The target is a bacterial BrnT family toxin.

Target sequence: MYKLKFEWDERKARVNEQKHGVSFTEAETVFYDENARLLYDAEHSSEEDRYIMLGMSDSLLLLVVCHVYKEDEETIRIFSARRANKREQQQYKSFLL

Starting antibody Fv, numbered sequentially along each chain: VH: EVQLVQSGAEVKKPGESLKISCKGSGYGFDDLNIAWVRQMPGKGLEWMGMIYPGDSNTRYSPSFQGQVTISADKSITTAYLQWSSLKASDTAMYYCARLEETLFSFYIYWGQGTLVTVSS VL: DIVMTQTPLSSPVTLGQPASISCRSSQSQSRPPFKMSVSWLQQRPGQPPRLLIYKVSNRASGVPDRFSGSGAGTDFTLKISRVEAEDVGVYYCMQDLFRPWTFGGGTKVEIK

Backbone model:
């Protein structure tokens, strides 16, 4: 079982929770979903490689979590999280087949 | 429709400089996300690096860091691969590629390739 | 770097018979578990690579249904149900999630 380390800017976490209703503490649980899909976020990558994780949280919410991997590749910095929309939910279900 | 058109084949001597190009059409320059891939004669594919032209962000494979320069010109939607001093071991086919990916879709477009021959 | 290990190196196949190509991705112990996204490329003689399969099992536009992809964990397979003469070429698996992109060493499919 991997031990993952998470970090984030607390101000961004509060703004994100106000806007999307998702805490970063819940968002980090998505990284333990073995069925999650990882996407390179070319649109938002510039000085660092950014990624999007589509996965199920411990509360059984399907989330879209924007993050980066730190240089040690074990620390994940989260900078946004939201619930998946209907189209994203259908795509996630197709991955399980 | 996205198209990538590369400059023509090159025959060079060791020590010469070279800049090859990959001109895109069908997308805007700010979206120009172009990778360069080397294929040595009879060998497989090697990712050399990429450019994200919005702010000149460049990523290189460790094997190519310091060996080549990747750049772009926004005004003509063109990416470049450049050597300051060619070696015989640079003889290869060079492809540019553009990957467009979302959570739902995956498209990869390849240029036709530029054959670079470096010989004494 | 993610290492993509592809077998076999050569797959001579009787026309009309199936072919199966395997690819295994390495996984860093420092990365979280997730479904690896693998693509399959075809390179016919003298041509640039062409996308066949993306995100493990999805056929690209215009790819015949005799091509199928599957996978679980770090093990992925490309199958050609009935090999045709136009299928001659080299096949590569590929990952593009992490930089650098990495490719399998290639499998040459040829008619025996």
């Amino acid at each position: 079982m991997y031990k993952l380390k998470f970090e984030w800017d607390e101000r961004k976490a509060r703004v994100n929770e106000q806007k999307h209703g998702v805490s970063f503490t819940e968002a980090e649980t998505v990284f333990y979903d073995e069925n999650a899909r990882l996407l390179y976020d070319a649109e938002h990558s510039s000085e660092e490689d950014r990624y999007i994780m589509l996965g199920m949280s411990d509360s059984l919410l399907l989330l879209v979590v924007c993050h980066v991997y730190k240089e040690d590749e074990e620390t994940i910095r989260i900078f946004s999280a939201r619930r998946a929309n209907k189209r994203e939910q259908q795509q996630y279900k197709s991955f399980l087949l | 429709e996205v198209q990538l058109v590369q400059s023509g084949a090159e025959v060079k001597k060791p020590g010469e400089s070279l800049k090859i190009s990959c001109k895109g059409s069908g997308y805007g320059f700010d979206d120009l996300n172009i990778a360069w891939v080397r294929q040595m004669p009879g060998k497989g594919l090697e990712w050399m690096g990429m450019i994200y032209p919005g702010d000149s962000n460049t990523r290189y494979s460790p094997s190519f860091q310091g060996q080549v320069t990747i750049s772009a010109d926004k005004s003509i939607t063109t990416a470049y691969l450049q050597w300051s001093s060619l070696k015989a071991s640079d003889t290869a086919m060079y492809y540019c590629a553009r990957l467009e990916e979302t959570l739902f879709s995956f498209y990869i477009y390849w240029g036709q390739g530029t054959l670079v021959t470096v010989s004494s | 770097d993610i290492v993509m290990t592809q077998t076999p190196l050569s797959s001579p196949v009787t026309l009309g018979q199936p072919a199966s190509i395997s690819c295994r991705s390495s996984q860093s112990q420092s990365r979280p578990p997730f479904k690896m996204s693998v693509s399959w490329l075809q390179q016919r003689p003298g041509q640039p690579p062409r996308l066949l399969i993306y995100k493990v099992s999805n056929r690209a536009s215009g790819v015949p249904d005799r091509f199928s992809g599957s996978g679980a964990g770090t093990d992925f397979t490309l199958k050609i149900s009935r090999v045709e003469a136009e299928d001659v070429g080299v096949y590569y698996c590929m990952q593009d999630l992490f930089r650098p992109w990495t490719f399998g060493g290639g499998t040459k499919v040829e008619i025996k």

All structures and binding outcomes here are computed predictions, untested by experiment.

## Trial 1: Two loops

What does heavy-chain T102->I + light-chain P33->M do? Predicted binding is far weaker, so the starting design remains the template, the best design so far. Originally, the threonine grazes target L39 and the proline rests against target E34. The variant has no reliable pose, and neither replacement can be blamed alone.

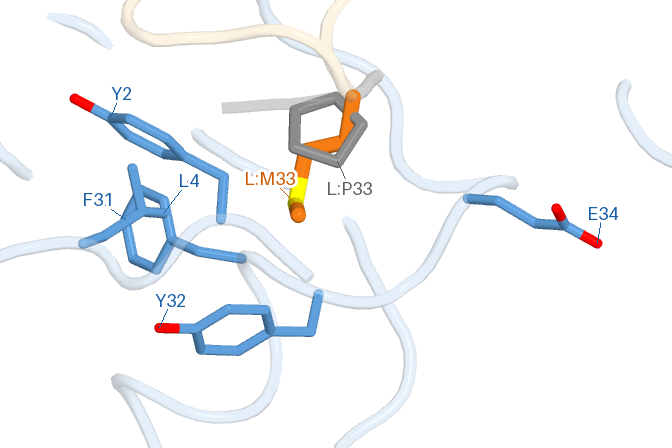
Light-chain P33->M near target Y2, F31 and E34, with the old side chain gray, the new one orange and target residues blue. Dashes in these pictures mark polar contacts in a single prediction; the text goes by what most predictions agree on, which may be fewer bonds.

## Trial 2: Arginine to threonine

How does light-chain R99->T fare? It makes a far poorer predicted binder. The arginine lies against target Y40, while the threonine variant cannot be placed with confidence. A long side chain may be needed to reach that ring.

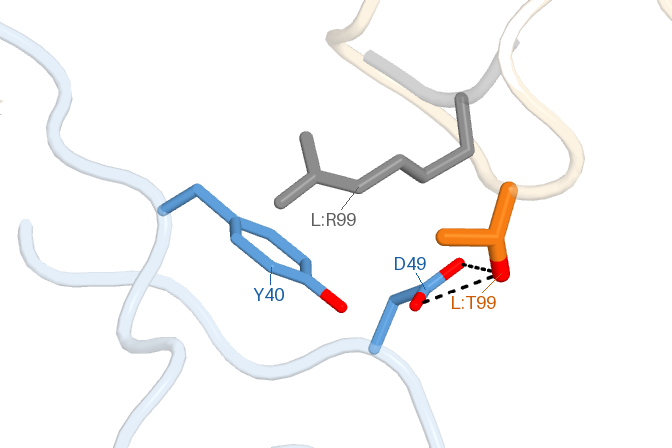
Light-chain R99->T beside target Y40 and D49.

## Trial 3: Phenylalanine to leucine

What about light-chain F34->L? Predicted binding is about the same, and the template stays. Phenylalanine touches target L38, whereas leucine finds no lasting partner. The pose shifts, and contacts gained elsewhere may offset those lost.

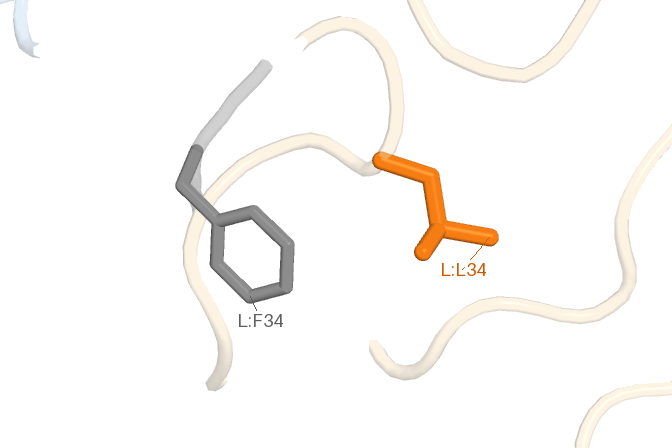
Light-chain F34->L, with the old binder overlaid on the new pose.

## Trial 4: A charge in CDR-L1

Does light-chain Q29->R help? No, predicted binding is weaker. Glutamine only brushes target Y2, and arginine brushes target Y2 and E74. Such faint contacts do not explain the decline.

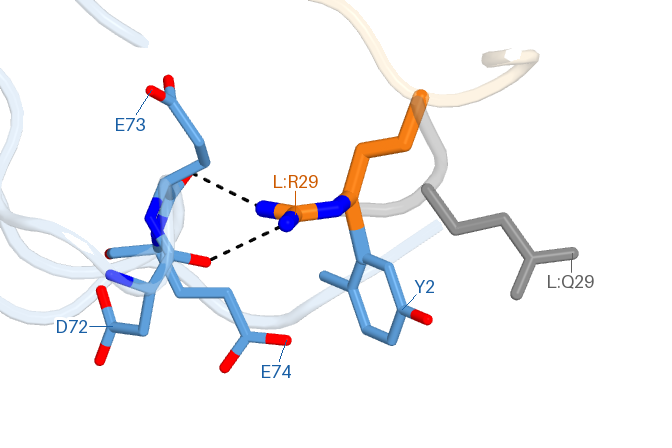
Light-chain Q29->R near target Y2, D72, E73 and E74.

## Trial 5: Two larger side chains

What comes of light-chain K55->R + L97->F? Much weaker predicted binding. In the template, the lysine skims target R37 and L39, and the leucine sits against target L38 and L39. Extra bulk might crowd this strand, but without a dependable new pose the cause is uncertain.

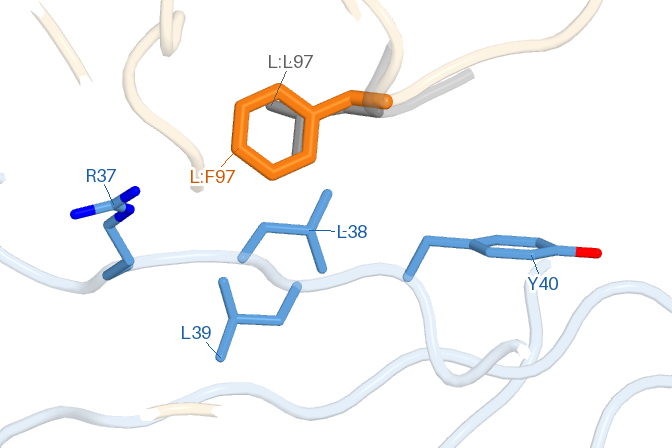
Light-chain L97->F beside target R37, L38, L39 and Y40.

## Trial 6: Across three loops

How does heavy-chain R59->Y + light-chain Q29->M + S30->H + F98->M turn out? The result is a poorer predicted binder.

In a different pose, light-chain H30 hydrogen-bonds to target E74, and light-chain M98 adds target Y40 to its neighbours. However, heavy-chain R59's salt bridge to target D49 disappears, and neither heavy-chain Y59 nor light-chain M29 holds a steady contact. The lost charge pair is one plausible cause.

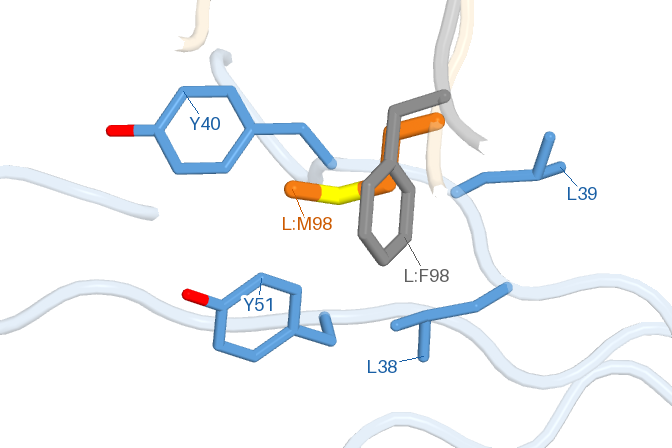
Light-chain F98->M near target L38, Y40 and Y51, with the old binder overlaid on the new pose.

## Trial 7: Phenylalanine to threonine

Does heavy-chain F104->T help? Yes, predicted binding is stronger, and this becomes the template.

Threonine keeps the ring's contacts with target R87 and E88 but lets go of Q91. Heavy-chain L103 now reaches target I52 and V64, although light-chain F98 leaves target L38 and Y51. A smaller neighbour may let that leucine settle deeper among hydrophobic residues.

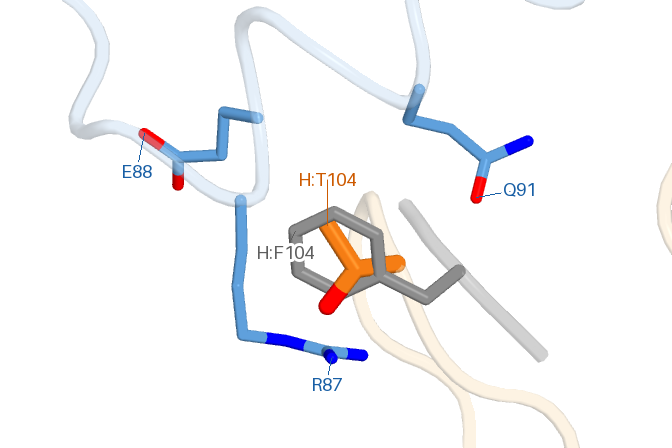
Heavy-chain F104->T beside target R87, E88 and Q91.

## Trial 8: A ring and an acid

What follows from light-chain R31->Y + S37->E? A better predicted binder, and both replacements carry forward.

Where arginine only grazes target Y69 and E73, tyrosine nestles against target L38 and Y69 and hydrogen-bonds to H67. Glutamate forms a salt bridge with target R37, which serine cannot offer. Both suit their surroundings, so either or both could be responsible.

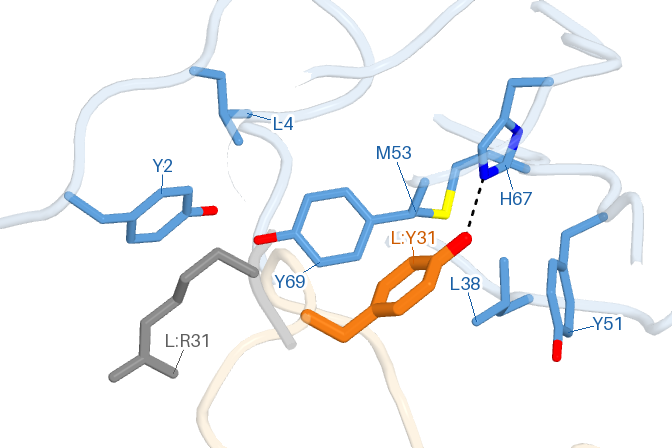
Light-chain R31->Y among target L38, M53, H67 and Y69.

## Trial 9: Both chains

What happens with heavy-chain D55->N + L103->F + light-chain P33->N + F34->V? Predicted binding is stronger, and the template takes on all four.

The pose shifts. Heavy-chain F103 retains leucine's contacts with target L39, I52 and L54, adds L38, and makes backbone hydrogen bonds with target R37 and Q91. Heavy-chain N55 bonds to the backbone of target E43, whereas the aspartate merely brushes target S46.

Light-chain N33 trades proline's contacts with target Y2 and E34 for hydrogen bonds to the backbone of target F31 and D33. Light-chain V34 keeps target L38 and adds M53. The credit belongs to the set.

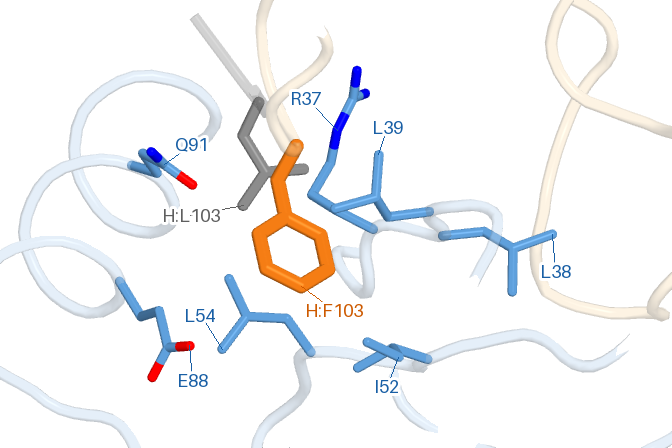
Heavy-chain L103->F among target R37, L39, I52, L54 and Q91, with the old binder overlaid on the new pose.

## Trial 10: Tyrosine to leucine

Is light-chain Y31->L an improvement? No, it gives a poorer predicted binder. Leucine keeps target F31 and Y69 and picks up L4, but loses L38, M53 and the hydrogen bond to H67. This site appears to favor tyrosine's broad ring and hydroxyl.

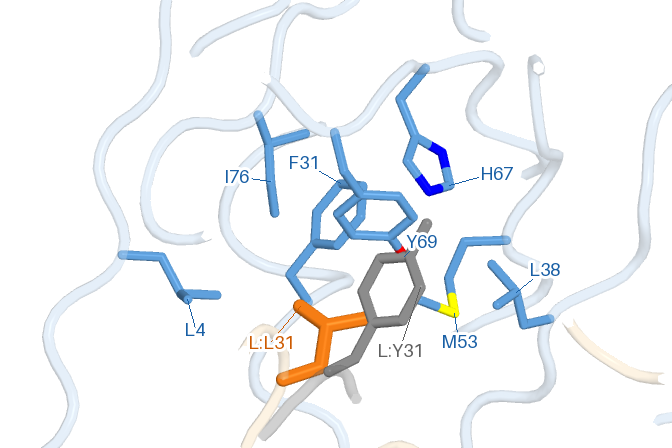
Light-chain Y31->L among target F31, L38, M53, H67 and Y69.

## Trial 11: One ring for another

Where does heavy-chain F103->H lead? To far weaker predicted binding. Histidine leaves phenylalanine's site around target L38, L39, I52 and L54, meeting target Q90 and S94 instead. Its polar ring probably suits this greasy patch poorly, whereas both leucine and phenylalanine can occupy it.

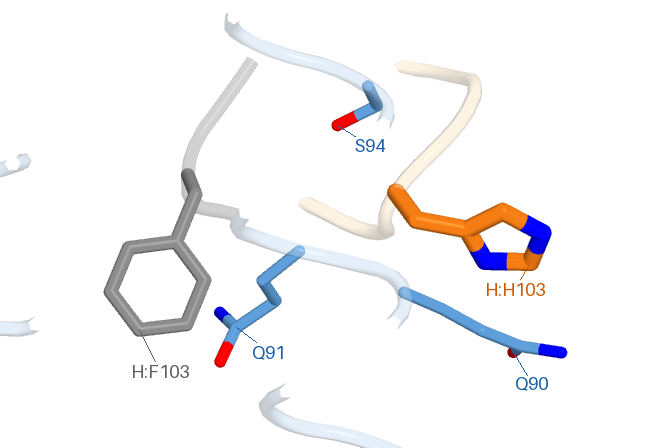
Heavy-chain F103->H near target Q90, Q91 and S94, with the old binder overlaid on the new pose.

## Trial 12: Lysines and methionines

How about heavy-chain N55->K + N57->K + light-chain N33->M + R99->M? Predicted binding is weaker.

Heavy-chain K55 preserves its hydrogen bond to the backbone of target E43, but heavy-chain K57 does not. Light-chain M33 gives up the bonds to target F31 and D33, while light-chain M99 still reaches target Y40 and Y51. The missing hydrogen bonds may explain the decline, though no replacement is tested alone.

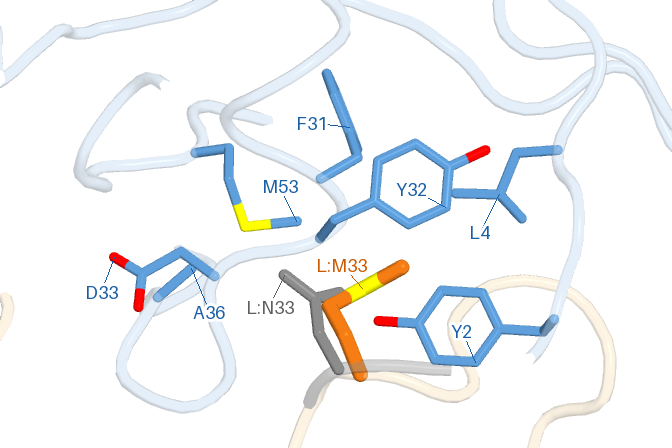
Light-chain N33->M near target Y2, F31 and D33.

## Trial 13: Proline to serine

What does light-chain P32->S change? Predicted binding holds about level, so the template keeps proline. Serine exchanges contacts with target Y2 and L4 for a hydrogen bond to the backbone of target F31. Light-chain N33 loses its own bond there and gains one to target Y32, suggesting an even trade.

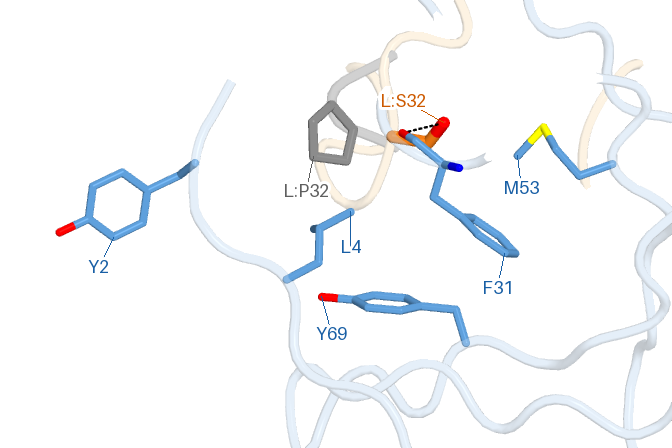
Light-chain P32->S beside target Y2, L4 and F31.

## Trial 14: Polar groups in CDR-L3

Does light-chain L97->N + F98->Y help? Predicted binding is essentially unchanged, and neither is kept. Asparagine touches target L38 more loosely than leucine does, while tyrosine preserves phenylalanine's contacts with target L38 and Y51. Either ring seems to fit.

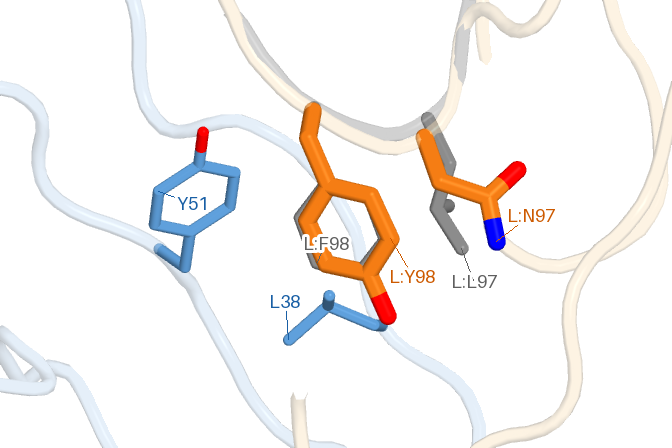
Light-chain L97->N + F98->Y beside target L38 and Y51.

## Trial 15: An acid and a hydroxyl

How does heavy-chain T102->D + light-chain V56->T fare? It is a comparable predicted binder, and the template stands. Aspartate turns glancing contacts into a salt bridge with target R87 and a hydrogen bond to Q91, while light-chain position 56 stays unengaged. The cost of stripping water from the charge may cancel the benefit.

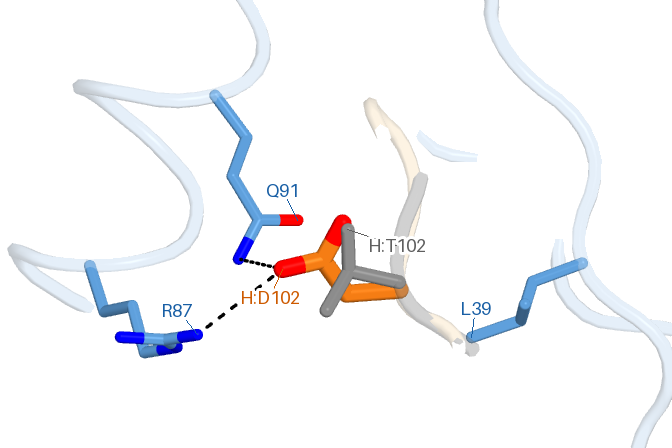
Heavy-chain T102->D near target L39, R87 and Q91.

## Trial 16: Valine and lysine

What results from light-chain P32->V + L97->K? Predicted binding is weaker. Valine keeps target L4 and swaps Y2 for F31, and lysine adds a hydrogen bond to the backbone of target L38. Yet light-chain Y31 loses target M53, and light-chain N33 loses target F31. Disturbing these neighbours may outweigh the new bond.

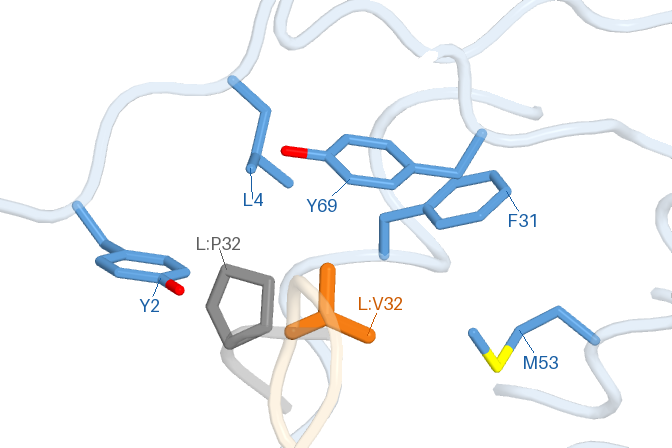
Light-chain P32->V near target Y2, L4, F31 and M53.

## What the predictions favor

The best design is the template from trial 9, a far better predicted binder than the start. It carries heavy-chain D55->N + L103->F + F104->T and light-chain R31->Y + P33->N + F34->V + S37->E.

Final sequence: VH: EVQLVQSGAEVKKPGESLKISCKGSGYGFDDLNIAWVRQMPGKGLEWMGMIYPGNSNTRYSPSFQGQVTISADKSITTAYLQWSSLKASDTAMYYCARLEETFTSFYIYWGQGTLVTVSS VL: DIVMTQTPLSSPVTLGQPASISCRSSQSQSYPNVKMEVSWLQQRPGQPPRLLIYKVSNRASGVPDRFSGSGAGTDFTLKISRVEAEDVGVYYCMQDLFRPWTFGGGTKVEIK

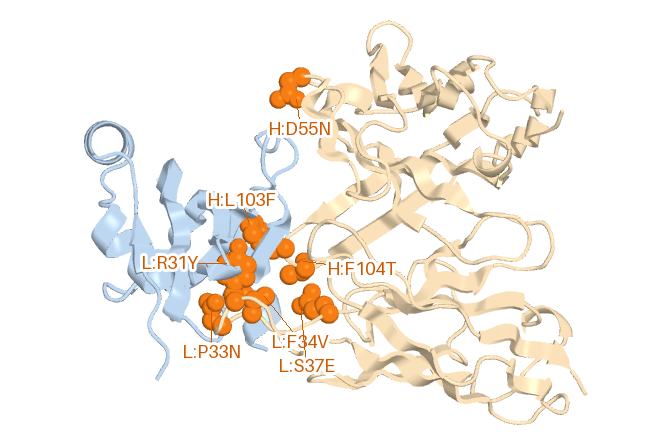
The final complex, with the target pale blue, the binder pale orange and side chains that differ from the start as orange spheres.

Single replacements give the clearest guidance. The predictions favor a large hydrophobic residue at heavy-chain 103, against target L39, I52 and L54, with threonine preferred over phenylalanine next door at 104. They also favor tyrosine at light-chain 31, bonded to target H67, and a long side chain such as arginine at light-chain 99, against target Y40.

Grouped replacements lend more tentative support to asparagines that bond to the target's backbone from light-chain 33 and heavy-chain 55 and 57. The same goes for salt bridges from heavy-chain R59 to target D49 and from light-chain E37 to target R37.

The predictions discourage a polar ring at heavy-chain 103, smaller side chains at light-chain 31 or 99, and new polar contacts that come at the expense of established ones.